# Mutating a minibinder against a bacterial four-helix bundle protein

Target sequence: MKTANVVKDKSLAFGVRIVRMVRHLLKDSTYAEHPIFAQILKSGTSIGANIREAEHAESIDDFKHKLKIALKEANETLYWLEILFRSNYVSEKEYESMICDCTEINKILVSIINTLNKKSK

Starting 70-residue binder: DDEEDESDDSENEEIIEILNKSLDKIIEKIEENPDPSAWKKLFKIFAMLYMIEKGENVKEAIEFFEDEEQ

Predicted starting complex, target first:
């Protein structure tokens, strides 16, 4: 794992974990469950996509906006992970591991946004 | 025999100051002419700040960034 862009690397790895988790869930699911799985698939993989779009921002404000979108997707993903856990779709061990990863990304995004707010106000 | 020296707290504070000065320069550059390589450097600096917060050693990565500041 490269350390040159930790949030980009972590969010890609998390997105891959989300894809693998959803694929596993779909193997044992009914059609009625697929909309929930689709929601977390979309939100969980969008975190990294928005972080990568920030590398092409047109201004500091645009950059912060892209990261805030990624933060929104991370917060939504935390919610869906809790739903999956409390509905017995994922084990406590997997839930806590996924929450830890997503929360770490969330903290990094918040830290970046806060630092930029202090410097460019 | 003298290894407690400057290792963690003092060196980290100096590194953090260097990183913040680099942030200020990169932000200035972006405000004049946004460009993908500047955004990538911005992310690298935030990565190193995060690693310092987690207690990891980033000294060699910092030296690389200092060499690219011109």
């Amino acid at each position: 794992m490269k350390t040159a862009n930790v949030v980009k690397d972590k969010s890609l790895a998390f997105g891959v974990r989300i894809v693998r988790m959803v694929r596993h869930l779909l193997k044992d699911s009914t059609y009625a469950e697929h909309p929930i799985f689709a929601q977390i698939l979309k939100s969980g993989t969008s975190i990294g996509a928005n972080i990568r779009e920030a590398e092409h921002a047109e201004s500091i404000d645009d950059f912060k906006h892209k990261l805030k979108i990624a933060l929104k997707e991370a917060n939504e993903t935390l919610y869906w992970l809790e739903i999956l856990f409390r509905s017995n779709y994922v084990s406590e061990k997997e839930y806590e591991s996924m929450i830890c990863d997503c929360t770490e990304i969330n903290k990094i995004l918040v830290s970046i946004i806060n630092t930029l707010n202090k410097k460019s106000k | 025999d003298d290894e407690e020296d400057e290792s963690d707290d003092s060196e980290n504070e100096e590194i953090i100051e260097i990183l913040n000065k680099s942030l200020d320069k990169i932000i200035e550059k972006i405000e004049e002419n946004p460009d993908p390589s500047a955004w990538k450097k911005l992310f690298k600096i935030f990565a190193m700040l995060y690693m310092i917060e987690k207690g990891e050693n980033v000294k060699e990565a910092i030296e690389f960034f200092e060499d690219e500041e011109q």

The site spanned the target's N-terminal segment, the region from Ile51 to Phe63, and the helix from Glu104 to Lys119. The binder met it mainly with helix 2, joined by helix 1 and the loop between them. All structures and effects on binding were computed from predictions of the complex, not measured.

## 1. Y50L

Y50L was predicted to weaken binding greatly. On binder helix 2, Tyr50 had touched target Val6, Lys10 and Ile108 and hydrogen-bonded to Glu104. The variant could not be placed reliably, perhaps because leucine lacks both the ring and the hydroxyl.

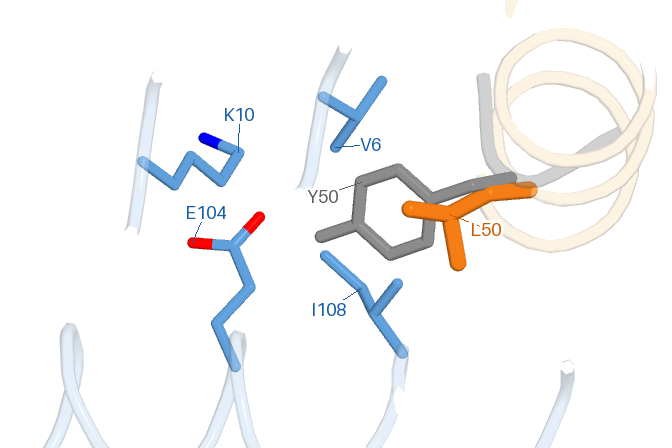
Y50L near Val6, Lys10, Glu104 and Ile108, with the old side chain gray, the new one orange and target residues blue. The close-ups each come from a single predicted structure, whose polar contacts are dashed; the text goes by what most predictions agree on, which may be fewer bonds.

## 2. N20Y, L23Y, P34N, W39F

Together, N20Y, L23Y, P34N and W39F left predicted affinity about unchanged. Binder Phe39 kept tryptophan's packing around target Ile60 and Phe63 but not its hydrogen bond to the Ala57 backbone. Tyr20 lost the bond to target Lys119, Asn34 left Glu58, and Tyr23 added contact with Leu116. The starting design was retained.

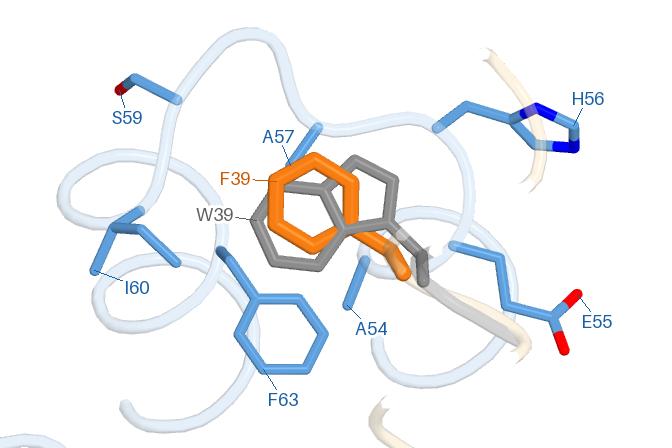
W39F beside target Glu55, Ala57, Ile60 and Phe63.

## 3. I27F, L42Q, F43R, F46H

With I27F, L42Q, F43R and F46H, the modelled interaction got much weaker, and its geometry was uncertain. The original side chains had covered hydrophobic target residues including Ile60, Phe63, Ile112 and Leu116. Polar replacements probably suited this surface poorly, though no single mutation could be blamed.

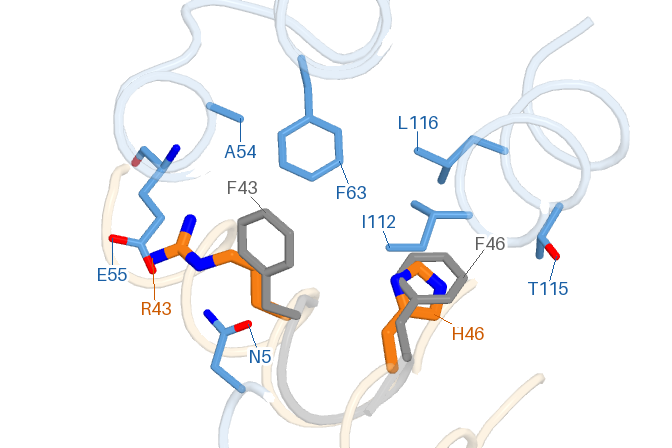
F43R and F46H overlaid on the earlier pose, near target Glu55, Phe63, Ile112 and Leu116.

## 4. N20W, K40N, F43D, K54N

The variant combining N20W, K40N, F43D and K54N was predicted to bind far worse and had no dependable pose. Binder Phe43 had lain against target Val7, Ile51, Glu55 and Phe63. Aspartate there would bury a charge beside an acid, a plausible but unisolated cause.

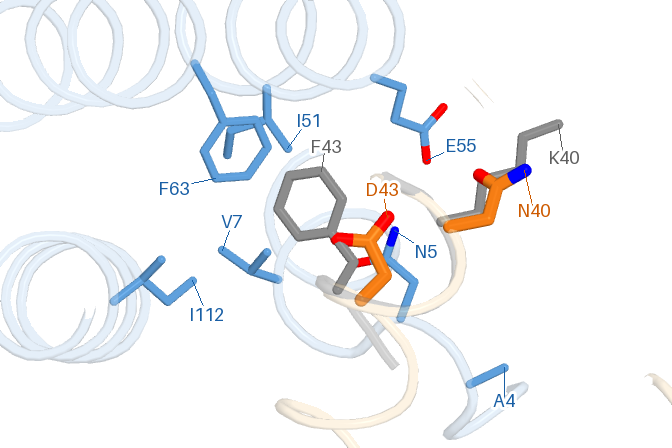
F43D and K40N overlaid on the earlier pose, near target Val7, Ile51, Glu55 and Phe63.

## 5. L42K

Predicted affinity decreased sharply with L42K. Leu42, on binder helix 2, had rested against target Phe63. The new complex was uncertain, but a charged group likely fitted this nonpolar contact badly.

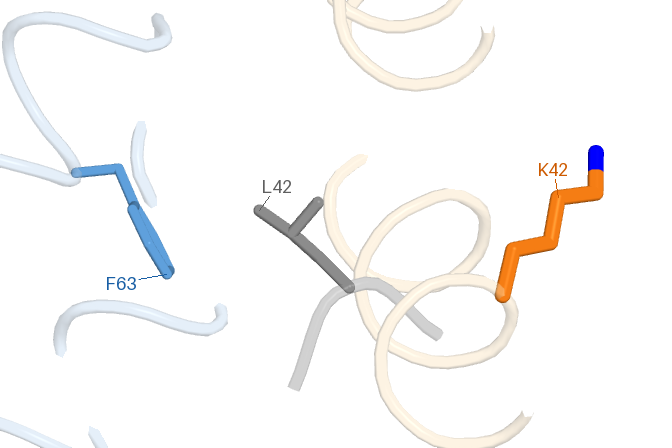
L42K overlaid on the earlier pose, beside target Phe63.

## 6. L23R

L23R made predicted binding weaker, with no reliable placement. Leu23, on binder helix 1, had leaned on target Lys119, so arginine may have introduced repulsion between positive charges.

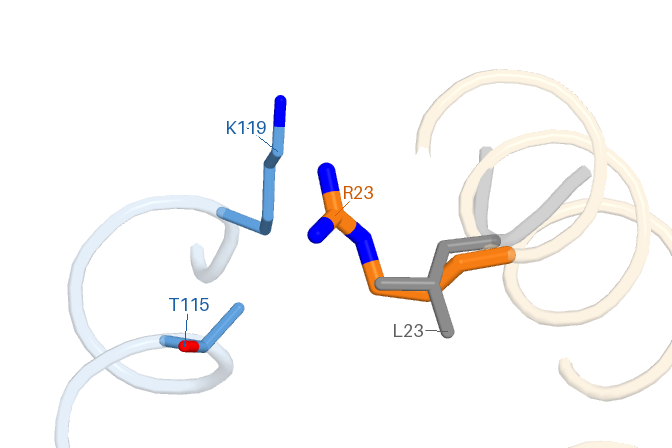
L23R near target Thr115 and Lys119.

## 7. L42R

L42R was predicted to weaken binding severely, leaving the pose unresolved. Like lysine, arginine replaced the leucine against target Phe63 with a charged side chain, again suggesting a need for nonpolar character.

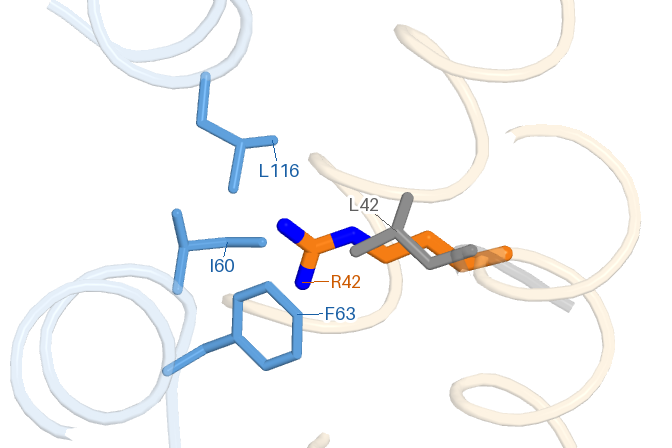
L42R overlaid on the earlier pose, near target Ile60, Phe63 and Leu116.

## 8. Y50F

The modelled interaction got weaker with Y50F, and the binder's placement became doubtful. Removing the hydroxyl ruled out the hydrogen bond to target Glu104. The penalty was smaller than with leucine, suggesting that the ring also contributed.

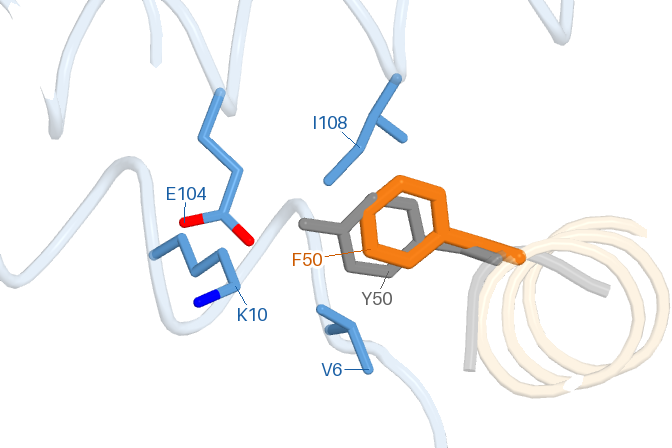
Y50F near target Val6, Lys10, Glu104 and Ile108.

## 9. W39F, K44N, Y50F, V58K

Predicted binding held steady with W39F, K44N, Y50F and V58K, which were not kept. Binder Phe39 still touched target Glu55, Ala57 and Phe63, while Phe50 retained only Ile108. Asn44 grazed Thr3, and Lys58 made no lasting contact. The contacts did not explain why Y50F was tolerated here.

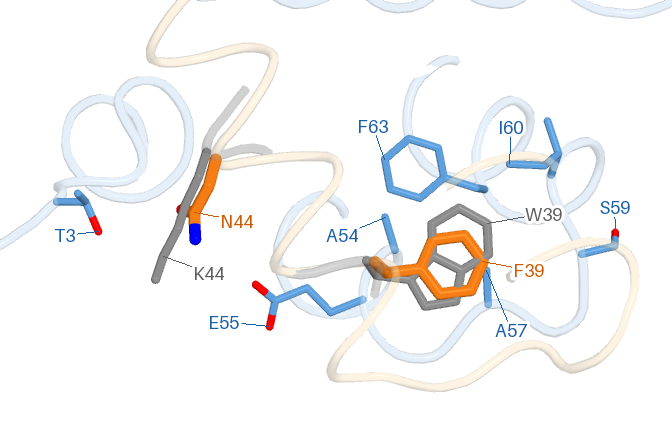
W39F and K44N near target Thr3, Glu55, Ala57 and Phe63.

## 10. F43L

F43L was predicted to strengthen binding and became the best design so far. On binder helix 2, Leu43 kept target Glu55 and Phe63 and gained Lys8, while giving up Asn5, Val7, Ile51 and Ala54. A smaller hydrophobic side chain may have fitted more comfortably, despite touching less.

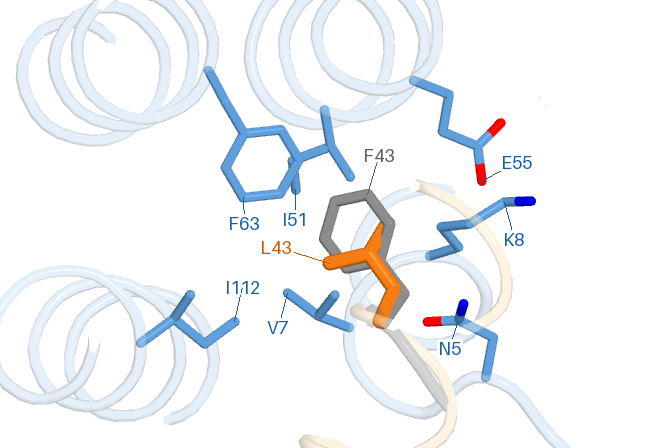
F43L among target Val7, Lys8, Ile51, Glu55 and Phe63.

## 11. K40L

Adding K40L decreased predicted affinity substantially, and it was dropped. Binder Lys40 had lain against target Glu55, whereas leucine only brushed Asn5, Lys8 and Glu55. These polar neighbours probably favored a polar side chain.

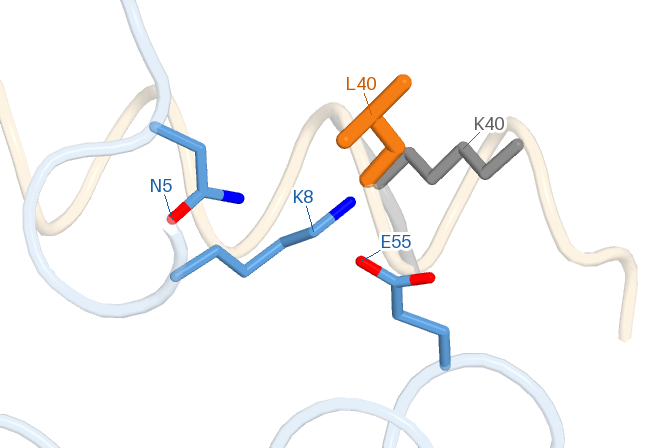
K40L near target Asn5, Lys8 and Glu55.

## 12. P34G

The P34G variant was predicted to bind much worse and could not be positioned with confidence. Pro34, in the binder loop, had touched target Glu58. Asparagine had been tolerated here alongside other mutations, so glycine's flexibility may have mattered more than the lost contact.

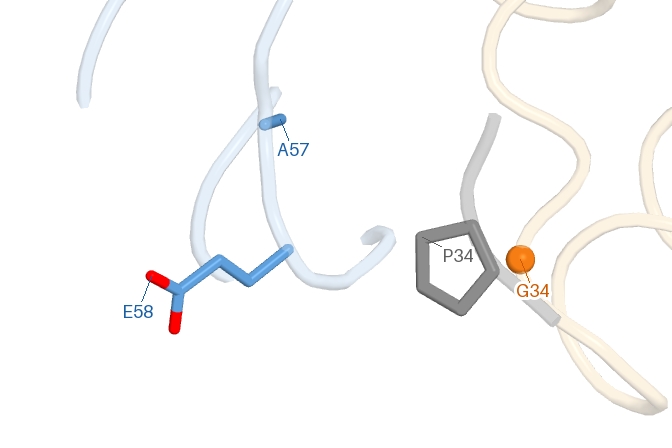
P34G beside target Ala57 and Glu58.

## 13. W39L

Predicted affinity increased with W39L, which joined F43L in the best design so far. Binder Leu39 kept target Glu55, Ala57 and Phe63 and gained His56, but lost Ser59, Ile60 and the backbone hydrogen bond. Elsewhere, binder Lys44 reached target Asn5 and Asn20 lost its bond to Lys119. The contacts did not clearly explain the gain, though reduced bulk may have helped.

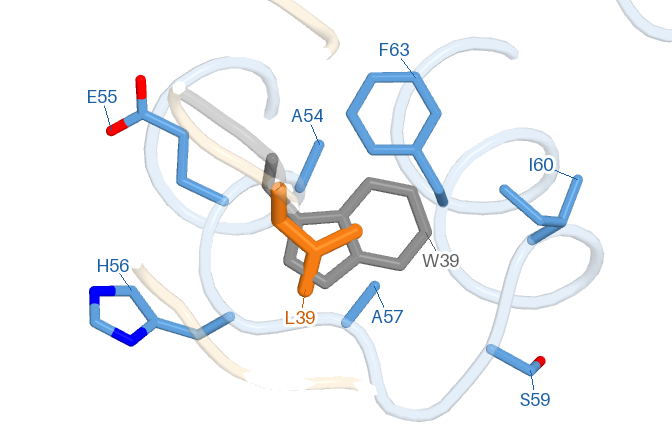
W39L beside target Glu55, His56, Ala57 and Phe63.

## 14. L39F, F46L, A47T, Y50F

L39F, F46L, A47T and Y50F made little difference to the modelled interaction and were not adopted. The pose shifted: binder Phe39 reached target Ser59 and Ile60, Leu46 added Phe63, and Thr47 met Val6. Phe50 lost Glu104 but lay along Lys107, Ile108 and Ser111. New packing may have offset the missing hydrogen bond.

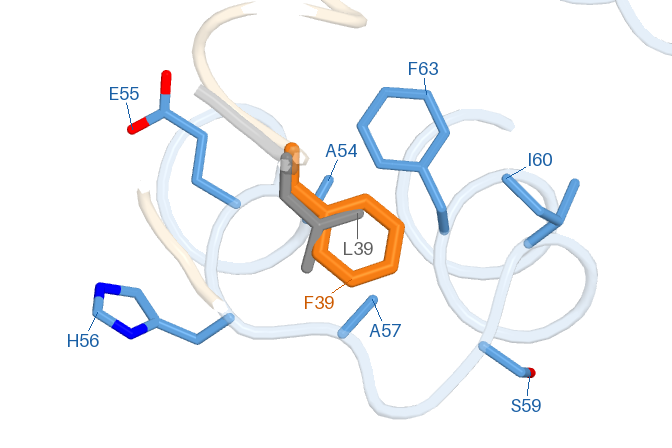
L39F beside target Glu55, Ser59, Ile60 and Phe63.

## 15. E69A

E69A had no appreciable effect on predicted binding and was set aside. This position on binder helix 3 made no stable target contact before or after.

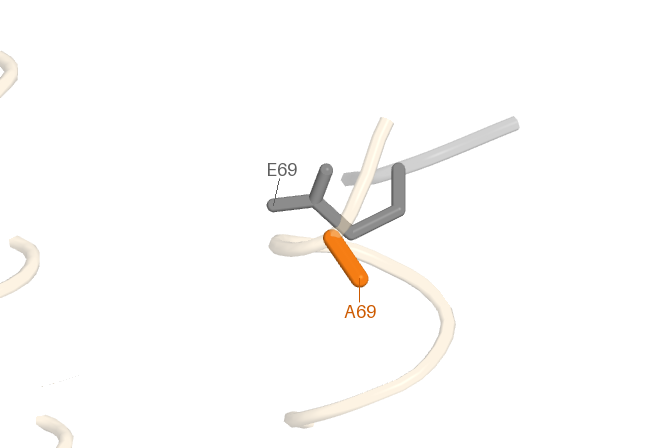
E69A, with no target residue close enough to be drawn.

## 16. L23A, P36A, K40S, F46L

Predicted binding was stronger with L23A, P36A, K40S and F46L, giving a new best design so far. Binder Ser40 hydrogen-bonded to target Glu55, and Leu46 preserved the packing on Ile112, Thr115 and Leu116. Ala23 and Ala36 largely withdrew from Lys119 and His56, respectively. Binder Asn20 regained its bond to Lys119, and Tyr50 added Lys107 and Ser111. The gain could not be assigned to any one mutation.

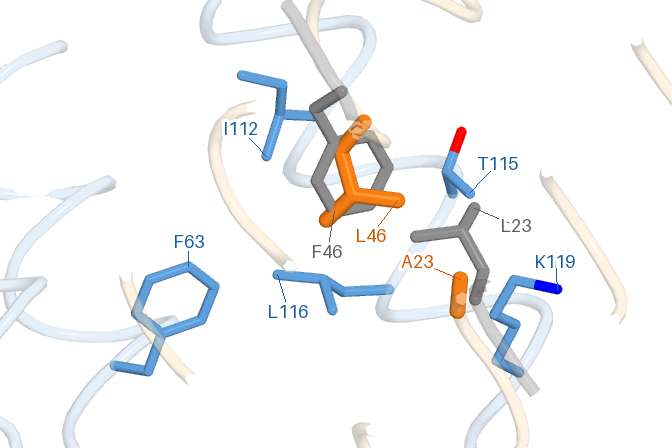
F46L and L23A near target Ile112, Thr115, Leu116 and Lys119.

## 17. A36N, K44S, A47Y, F64S

Predicted affinity stayed level with A36N, K44S, A47Y and F64S, so they were not kept. Binder Asn36 hydrogen-bonded to target His56, Glu53 bonded to Ser111, and Tyr47 covered Val6 and Ile108. However, Ser44 lost the bond to the target's Thr3 backbone, and Tyr50 lost its bond to Glu104. Ser64 lay clear of the target. Gains and losses may have cancelled.

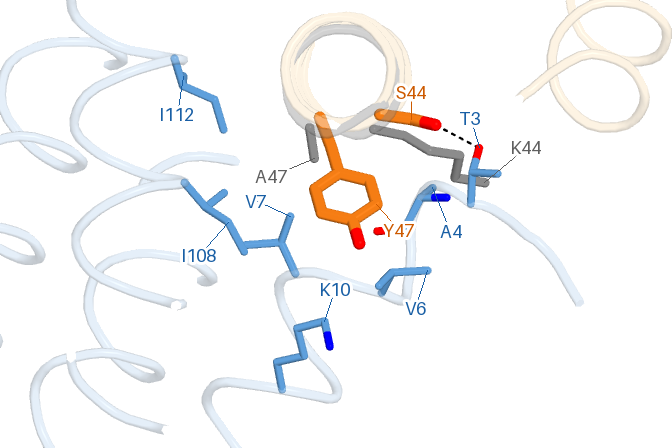
A47Y and K44S near target Thr3, Ala4, Val6 and Ile108.

## The final design and the target's preferences

Variant 16 was the best overall, carrying L23A, P36A, W39L, K40S, F43L and F46L. It was predicted to bind far better than the starting design, with a confidently modelled interface.

Final sequence: DDEEDESDDSENEEIIEILNKSADKIIEKIEENPDASALSKLLKILAMLYMIEKGENVKEAIEFFEDEEQ

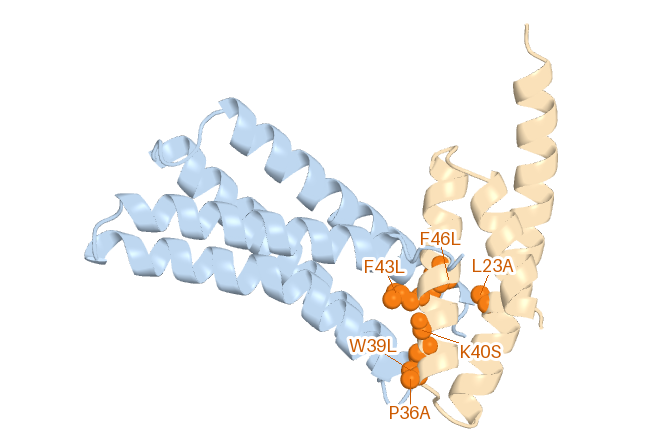
The final complex, with the target pale blue, the binder pale orange and side chains differing from the start as orange spheres.

The predictions favored a hydrophobic face on binder helix 2, with leucines at 39, 42 and 43 around target Phe63 and Leu46 against Ile112 and Leu116. Leucine outperformed the original aromatics at 39 and 43 in single mutations. Binder Ile27 and Ile30 completed this surface at target Ile60.

Around it, the predictions favored a polar residue at binder position 40 facing target Glu55, and tyrosine at 50 facing Glu104 and Ile108, although phenylalanine was tolerated there in combinations. Binder Asn20 and Asp24 supplied polar partners for target Lys119. The changes to avoid, according to the predictions, were positive charge at binder positions 23 and 42, leucine at 40 or 50, glycine at 34, and probably any charge at 43.